# Editing a minibinder against a phage tail tube protein from Eubacteriales

Target sequence: MAKKIAGVDVLLMVEIGGQKVAIGGQKGASLTRTAETIDVTDKTSGGWSESIMGLKSWSIECEGLVTLGDQGLEHLHTCFDNGTLIDAVIKVGGNDGYSYKGKVLLTEFPEEYAQDDAATYSATLQGVSALVRTNNTPVQE

Starting binder: SEEERRMEKAEMLITLKKFLEKGIISEKYFEKNLLMVAEIFGEPNATVEEMKAEAEREYRKYEAARRRNQ

This is the structural model for those sequences.
Amino acid sequence: MAKKIAGVDVLLMVEIGGQKVAIGGQKGASLTRTAETIDVTDKTSGGWSESIMGLKSWSIECEGLVTLGDQGLEHLHTCFDNGTLIDAVIKVGGNDGYSYKGKVLLTEFPEEYAQDDAATYSATLQGVSALVRTNNTPVQE
Amino acid sequence: SEEERRMEKAEMLITLKKFLEKGIISEKYFEKNLLMVAEIFGEPNATVEEMKAEAEREYRKYEAARRRNQ
């Protein structure tokens, strides 16, 4: 039973201590995935060339409203200041959907302070590890 | 498995080196994240110099394979 997913059914989260925490104030997120192709029709040196053949680059762009006291957004600030990796999770849909997991590096984190508007943020998250997709199927005992 | 962990490490090192070469991250950021990779993969005593050498070796292998596609 296929159904389309609206943008409001997509949630960007970070894992902190093994717990998934939503990034507060998010208005939208996009995931870009690009496969790199390496020609292996010639001889290879063992399995090494095959092991990186599917090396993928991916990134997440997120934007939203600055939300004071938000644990997820605070984690982004901490990791950006320290230059440390973030465990990112993109949840797509509900229990019948799927999630993407991977480690990212936050490389751009601008905030905008318009005089007559709420403050906004944007975040550019560059994928460092492999991106793994899993189903959101709930655990049932 | 041990081999899957080695491949994961190599992919992360290659990716970080790519970011440095493209100017996406600074050398300071690169070195800090090399040490984080070392910790993630159980090598907390690895030096920056050792990790840079490993990243360079993995990147050269990747570059050589990629050039055959051009």
């Amino acid at each position: 039973m296929a159904k389309k997913i609206a943008g409001v059914d997509v949630l960007l989260m970070v894992e902190i201590g093994g717990q998934k925490v939503a990034i507060g104030g998010q208005k939208g997120a996009s995931l870009t995935r690009t496969a790199e192709t390496i020609d292996v029709t010639d001889k290879t040196s063992g399995g090494w060339s095959e092991s990186i053949m599917g090396l993928k680059s991916w990134s997440i762009e997120c934007e939203g409203l600055v939300t004071l006291g938000d644990q997820g957004l605070e984690h982004l600030h901490t990791c950006f200041d320290n230059g440390t990796l973030i465990d990112a999770v993109i949840k797509v849909g509900g229990n019948d959907g799927y999630s993407y997991k991977g480690k990212v590096l936050l490389t751009e984190f601008p905030e905008e302070y318009a005089q007559d508007d709420a403050a906004t943020y944007s975040a550019t998250l560059q994928g460092v590890s492999a991106l793994v997709r899993t189903n959101n199927t709930p655990v049932q005992e | 498995s041990e081999e899957e962990r080695r491949m994961e490490k190599a992919e992360m090192l290659i990716t970080l080196k790519k970011f440095l070469e493209k100017g996406i991250i600074s050398e300071k950021y690169f070195e800090k994240n090399l040490l984080m990779v070392a910790e993630i993969f159980g090598e907390p005593n690895a030096t920056v110099e050792e990790m840079k050498a490993e990243a360079e070796r993995e990147y050269r292998k990747y570059e050589a394979a990629r050039r055959r596609n051009q």

All structures and changes in binding described here were computed, not measured.

## K32Q

The thing to know about K32Q, in the binder's second helix, is that it left predicted binding about the same. Neither the lysine nor the neutral glutamine version could be placed reliably on the target, so there were no contacts to compare. The starting sequence remained the working design.

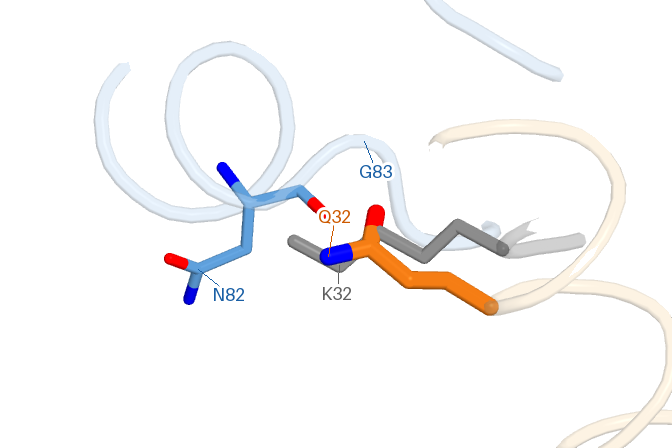
K32Q near target N82 and G83, with the old side chain in gray, the new one in orange and target residues in blue. In every panel, a dashed line is a polar contact in that particular model; the text goes by what most predictions agree on, which may be fewer bonds.

## R68Y

With R68Y in the third helix, modelled binding stayed put. The arginine version had no dependable placement, and the tyrosine only grazed target D39 and T41. The edit was set aside.

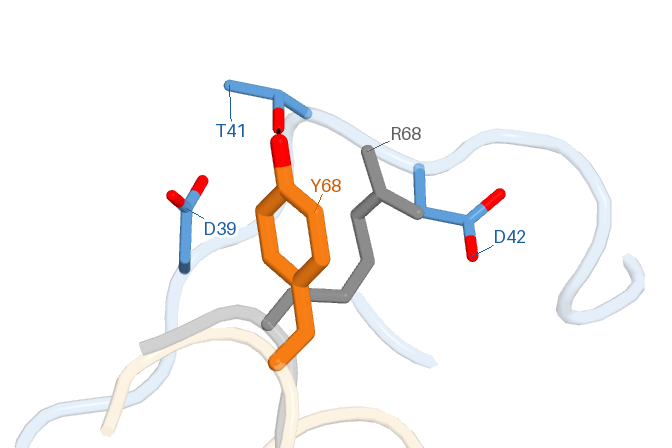
R68Y with target D39, T41 and D42.

## M12W

When M12W went into the first helix, predicted affinity fell. Neither the flexible methionine nor the bulky tryptophan gave a trustworthy complex, so contacts could not explain the drop. Methionine stayed.

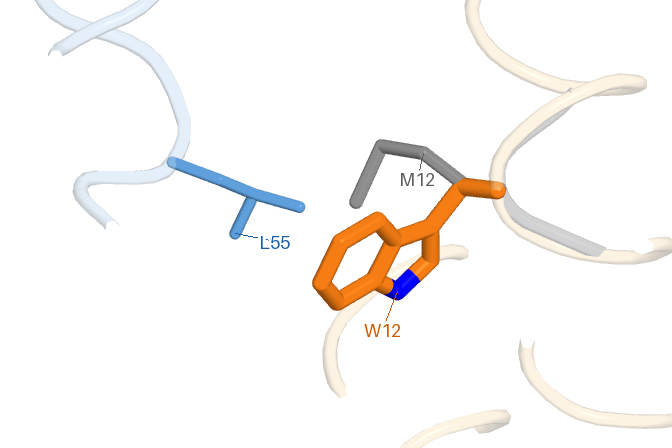
M12W near target L55, with the old binder laid onto the new pose.

## K32R

K32R left the predicted interaction essentially alone. Where the lysine version had no reliable placement, arginine lay against target N82 and hydrogen-bonded to its backbone. This plausible contact brought no clear gain, and the candidate was dropped.

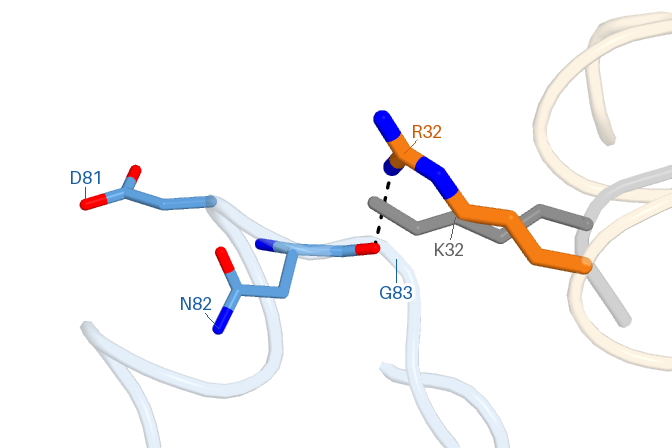
K32R with target D81, N82 and G83.

## I25M

With I25M, in the loop after the first helix, computed binding went down. The edit exchanged a branched side chain for a more flexible one, but the binder's placement was uncertain with both, leaving the cause unclear. Isoleucine stayed.

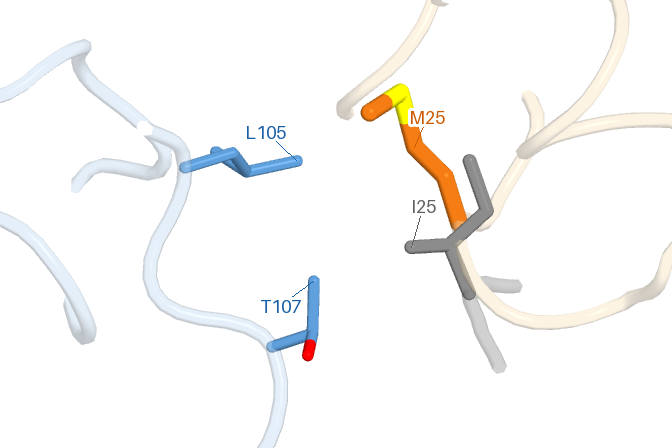
I25M near target L105 and T107.

## E11Y

When E11Y went into the first helix, predicted affinity rose sharply. The glutamate version had lacked a convincing placement. Tyrosine settled against target L55 and the loop of V128, S129 and A130, and hydrogen-bonded to the backbone of target K56.

This largely nonpolar patch probably accepted an uncharged side chain more readily than a carboxylate, which is costly to strip of water. The candidate became the working design.

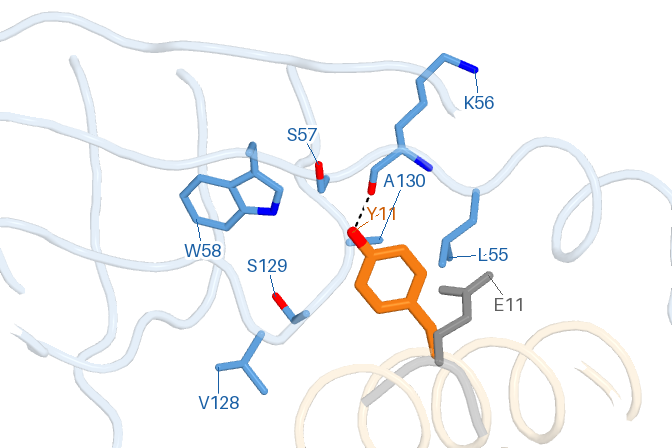
E11Y with target L55, K56, S57, W58 and V128 to A130.

## M12F

M12F greatly weakened the modelled interaction. In the working design, methionine rested on target V128 and S129, and with phenylalanine the binder no longer had a reliable placement. A rigid ring may not fit where a flexible chain can, which would also agree with the tryptophan result. The edit was discarded.

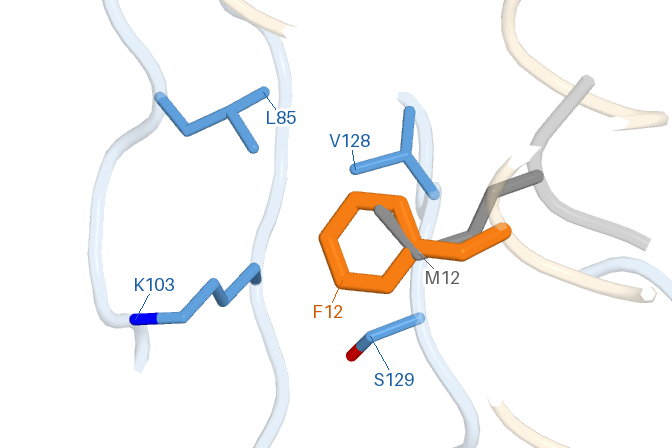
M12F with target L85, K103, V128 and S129.

## N69S

With N69S, near the end of the third helix, predicted binding barely moved. Asparagine had hydrogen-bonded to the backbone of target T37 and D39 while touching I38 and D39. The shorter serine kept the packing without the hydrogen bonds, suggesting that these added little. The working design kept asparagine.

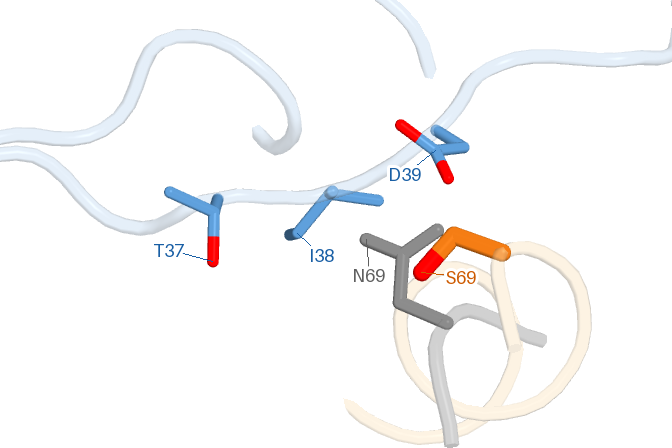
N69S with target T37, I38 and D39.

## M12Y

When M12Y was introduced, computed affinity fell steeply. Methionine's fit against target V128 and S129 again gave way to an uncertain complex. Every aromatic tried here had now done worse, pointing to ring bulk or rigidity as the likely problem. Methionine was retained.

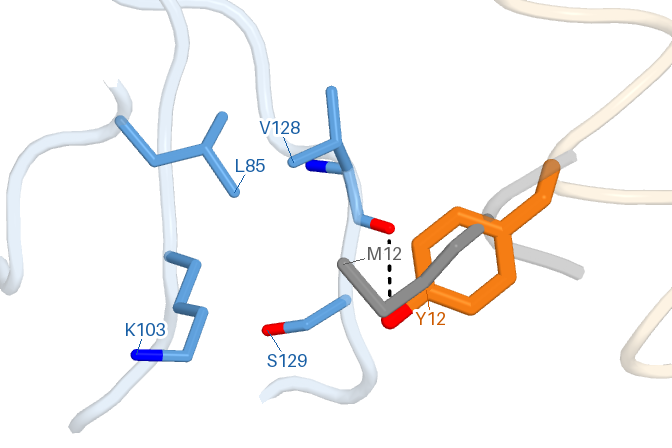
M12Y with target L85, K103, V128 and S129.

## I24L

The thing to know about I24L, in the loop after the first helix, is that it strengthened the predicted interaction. Isoleucine had packed against target T107, whereas leucine only brushed it. Meanwhile, binder F19 gained contact with target V128.

The benefit may therefore have been indirect, with a differently branched loop residue letting the first helix sit better. The edit joined E11Y in the working design.

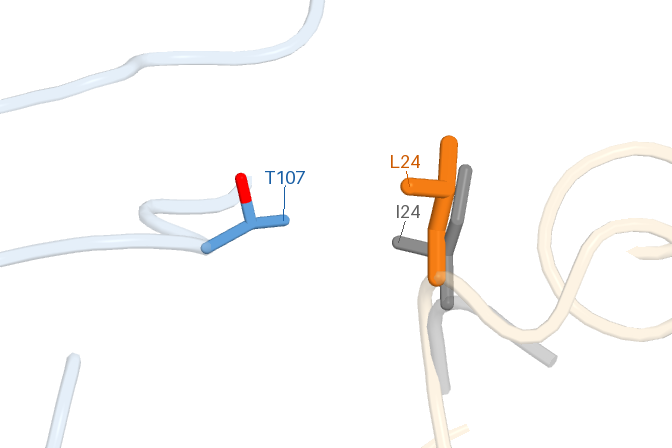
I24L beside target T107.

## K32E

With K32E, modelled binding went down substantially. In the working design, lysine hydrogen-bonded to the backbone of target N82 and lay against T84. Glutamate hardly reached N82 and G83. Binder F19 also lost target V128, and binder Y29 lost its contacts with target D81 and N82.

Lysine, arginine and glutamine can all donate a hydrogen bond to a backbone carbonyl. Glutamate cannot, and it may also have been repelled by target D81. This fitted the earlier neutral results, although those came before the binder had a settled placement. Lysine stayed.

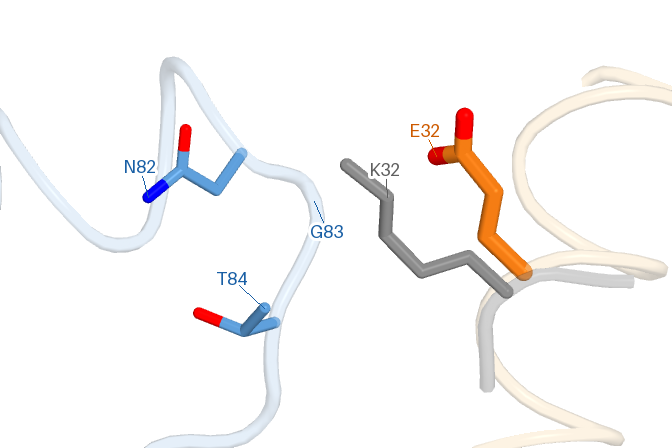
K32E with target N82, G83 and T84.

## M36F

When M36F went into the second helix, predicted affinity held. Methionine had covered target T84 and L85, while phenylalanine touched only L85. Binder N33 shifted from target L105 to L85, and binder K32 lost T84. The ring seemed to rearrange the packing without improving it, and was not kept.

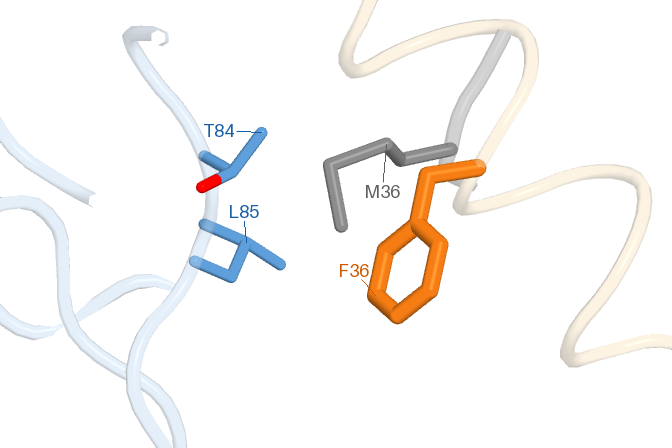
M36F with target T84 and L85.

## Y29W

Y29W, in the second helix, strengthened the computed interaction. Tyrosine had hydrogen-bonded to the backbone of target D81 and leaned on N82 and G83. Tryptophan gave up that bond and packed against target F80, G83 and L106. Elsewhere, binder I14 gained target W48, while binder K32 lost T84.

The larger ring reached hydrophobic side chains, and burying them probably outweighed the lost hydrogen bond. The edit was carried forward with E11Y and I24L.

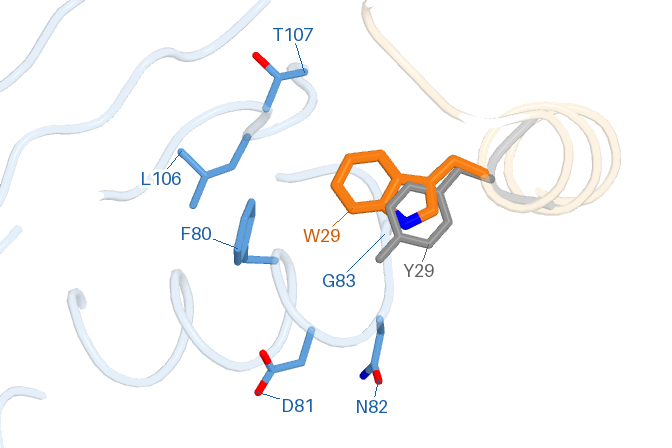
Y29W with target F80 to G83, L106 and T107.

## L16Y

With L16Y in the first helix, predicted binding dropped a long way. Leucine had sat against target V128, and the tyrosine version could not be placed with confidence. As at position 12, one helical turn away, there was probably too little room for a ring. Leucine stayed.

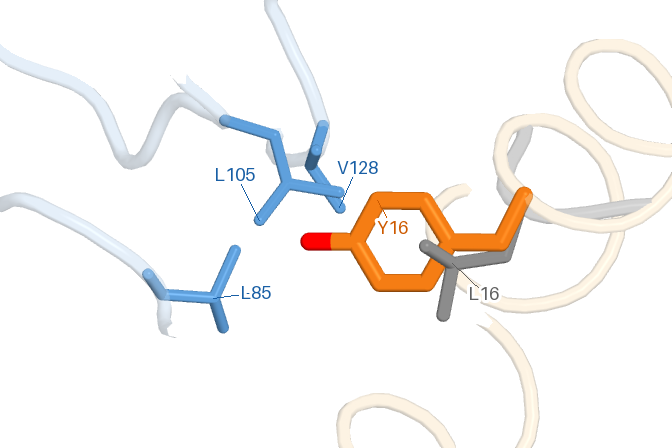
L16Y with target L85, L105 and V128, the variant laid onto the earlier design's pose.

## Y11Q

When Y11Q was introduced, modelled affinity roughly held. Glutamine still touched target L55 and A130, but lacked tyrosine's packing on K56, V128 and S129 and its hydrogen bond to the K56 backbone. Binder A10, I14 and E58 also lost contact with target W48.

The ring was thus dispensable in this design. Much of the earlier gain from E11Y may have come from removing the negative charge, though the intervening edits could have cushioned the loss of the ring. The working design kept tyrosine.

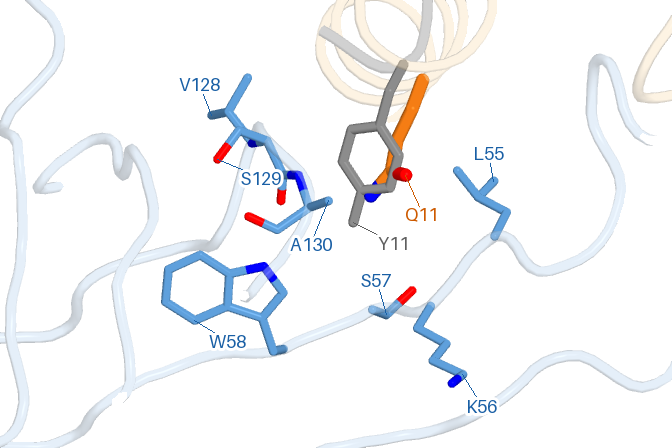
Y11Q with target L55, K56, S57, W58 and V128 to A130.

## F19R

The thing to know about F19R, in the first helix, is that it severely weakened the predicted interaction. Phenylalanine had lain on the target strand at Q126 and G127, and arginine left the complex without a dependable arrangement. Glycine exposes backbone on which a flat ring can rest, and a flexible, charged side chain probably suited that surface poorly. The edit was discarded.

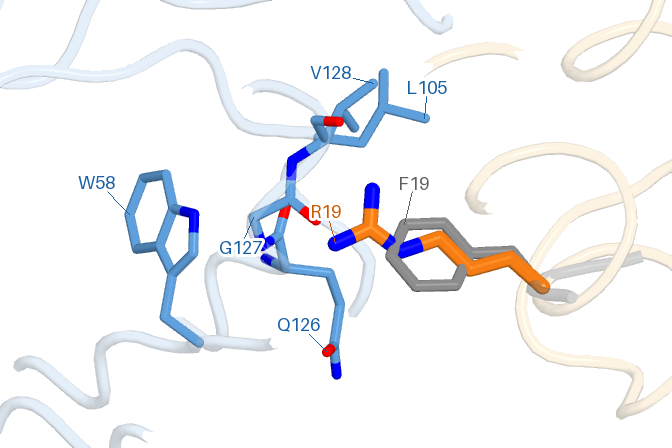
F19R with target W58, L105 and Q126 to V128, the variant laid onto the earlier design's pose.

## A65K

With A65K in the third helix, computed binding stayed about level. Alanine had scarcely touched target I38 and I52. Lysine packed on I52 and formed a salt bridge with target E50, but binder A10, I14 and E58 lost target W48. The changes may have cancelled, or the salt bridge may have been worth little in competition with water. Alanine stayed.

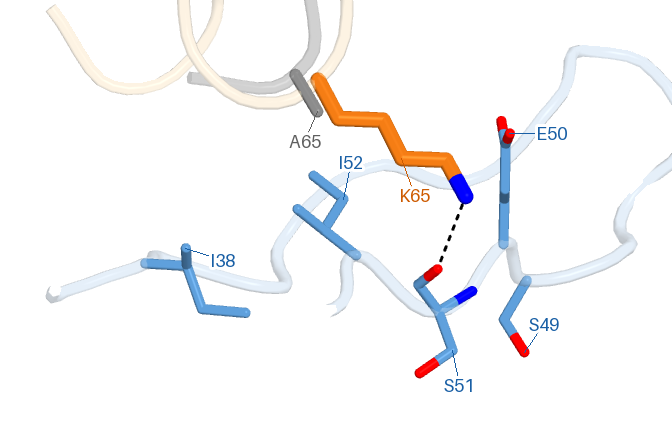
A65K with target I38 and S49 to I52.

## E58P

When E58P went into the third helix, predicted affinity held. Glutamate had rested on target W48, whereas proline made no lasting contact. Binder A10, I14 and K61 lost W48 too, while binder M7 gained target M53. Proline often disturbs helices, so the contacts did not readily explain this tolerance, beyond suggesting that packing on W48 mattered little. The edit was not kept.

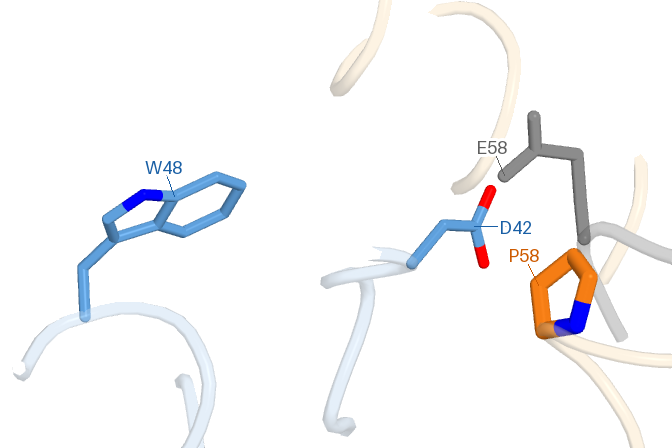
E58P with target D42 and W48.

## E11Y/I24L/Y29W

The best design combined E11Y/I24L/Y29W. It had a confidently modelled interface and was predicted to bind far better than the starting sequence.

Final binder: SEEERRMEKAYMLITLKKFLEKGLISEKWFEKNLLMVAEIFGEPNATVEEMKAEAEREYRKYEAARRRNQ

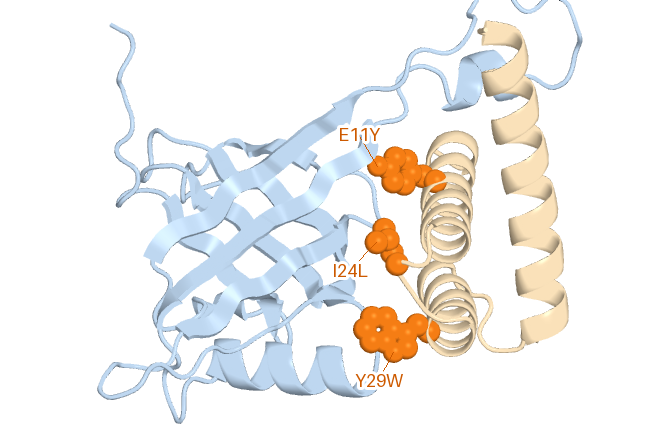
The final complex, with the target in pale blue, the binder in pale orange and side chains that differ from the start as orange spheres.

## What the predictions favored

The predictions favored a close fit of the binder's first helix against target L55 and Q126 to A130. Binder position 11 did well with an uncharged side chain, either tyrosine or glutamine. Positions 12 and 16 preferred methionine and leucine against target V128, and position 19 preferred phenylalanine over target Q126 and G127. In the following loop, leucine was favored at position 24.

On the second helix, the favored residues were tryptophan at position 29, reaching target F80 and L106, and a hydrogen-bond donor such as lysine at position 32, facing the target N82 backbone. Position 36 accepted either methionine or phenylalanine. The third helix touched the target as well, but edits at positions 58, 65 and 69 made little predicted difference.

The choices to avoid, by these predictions, were glutamate at binder positions 11 and 32, aromatic rings at 12 and 16, arginine at 19 and, on less certain structural grounds, methionine at 25.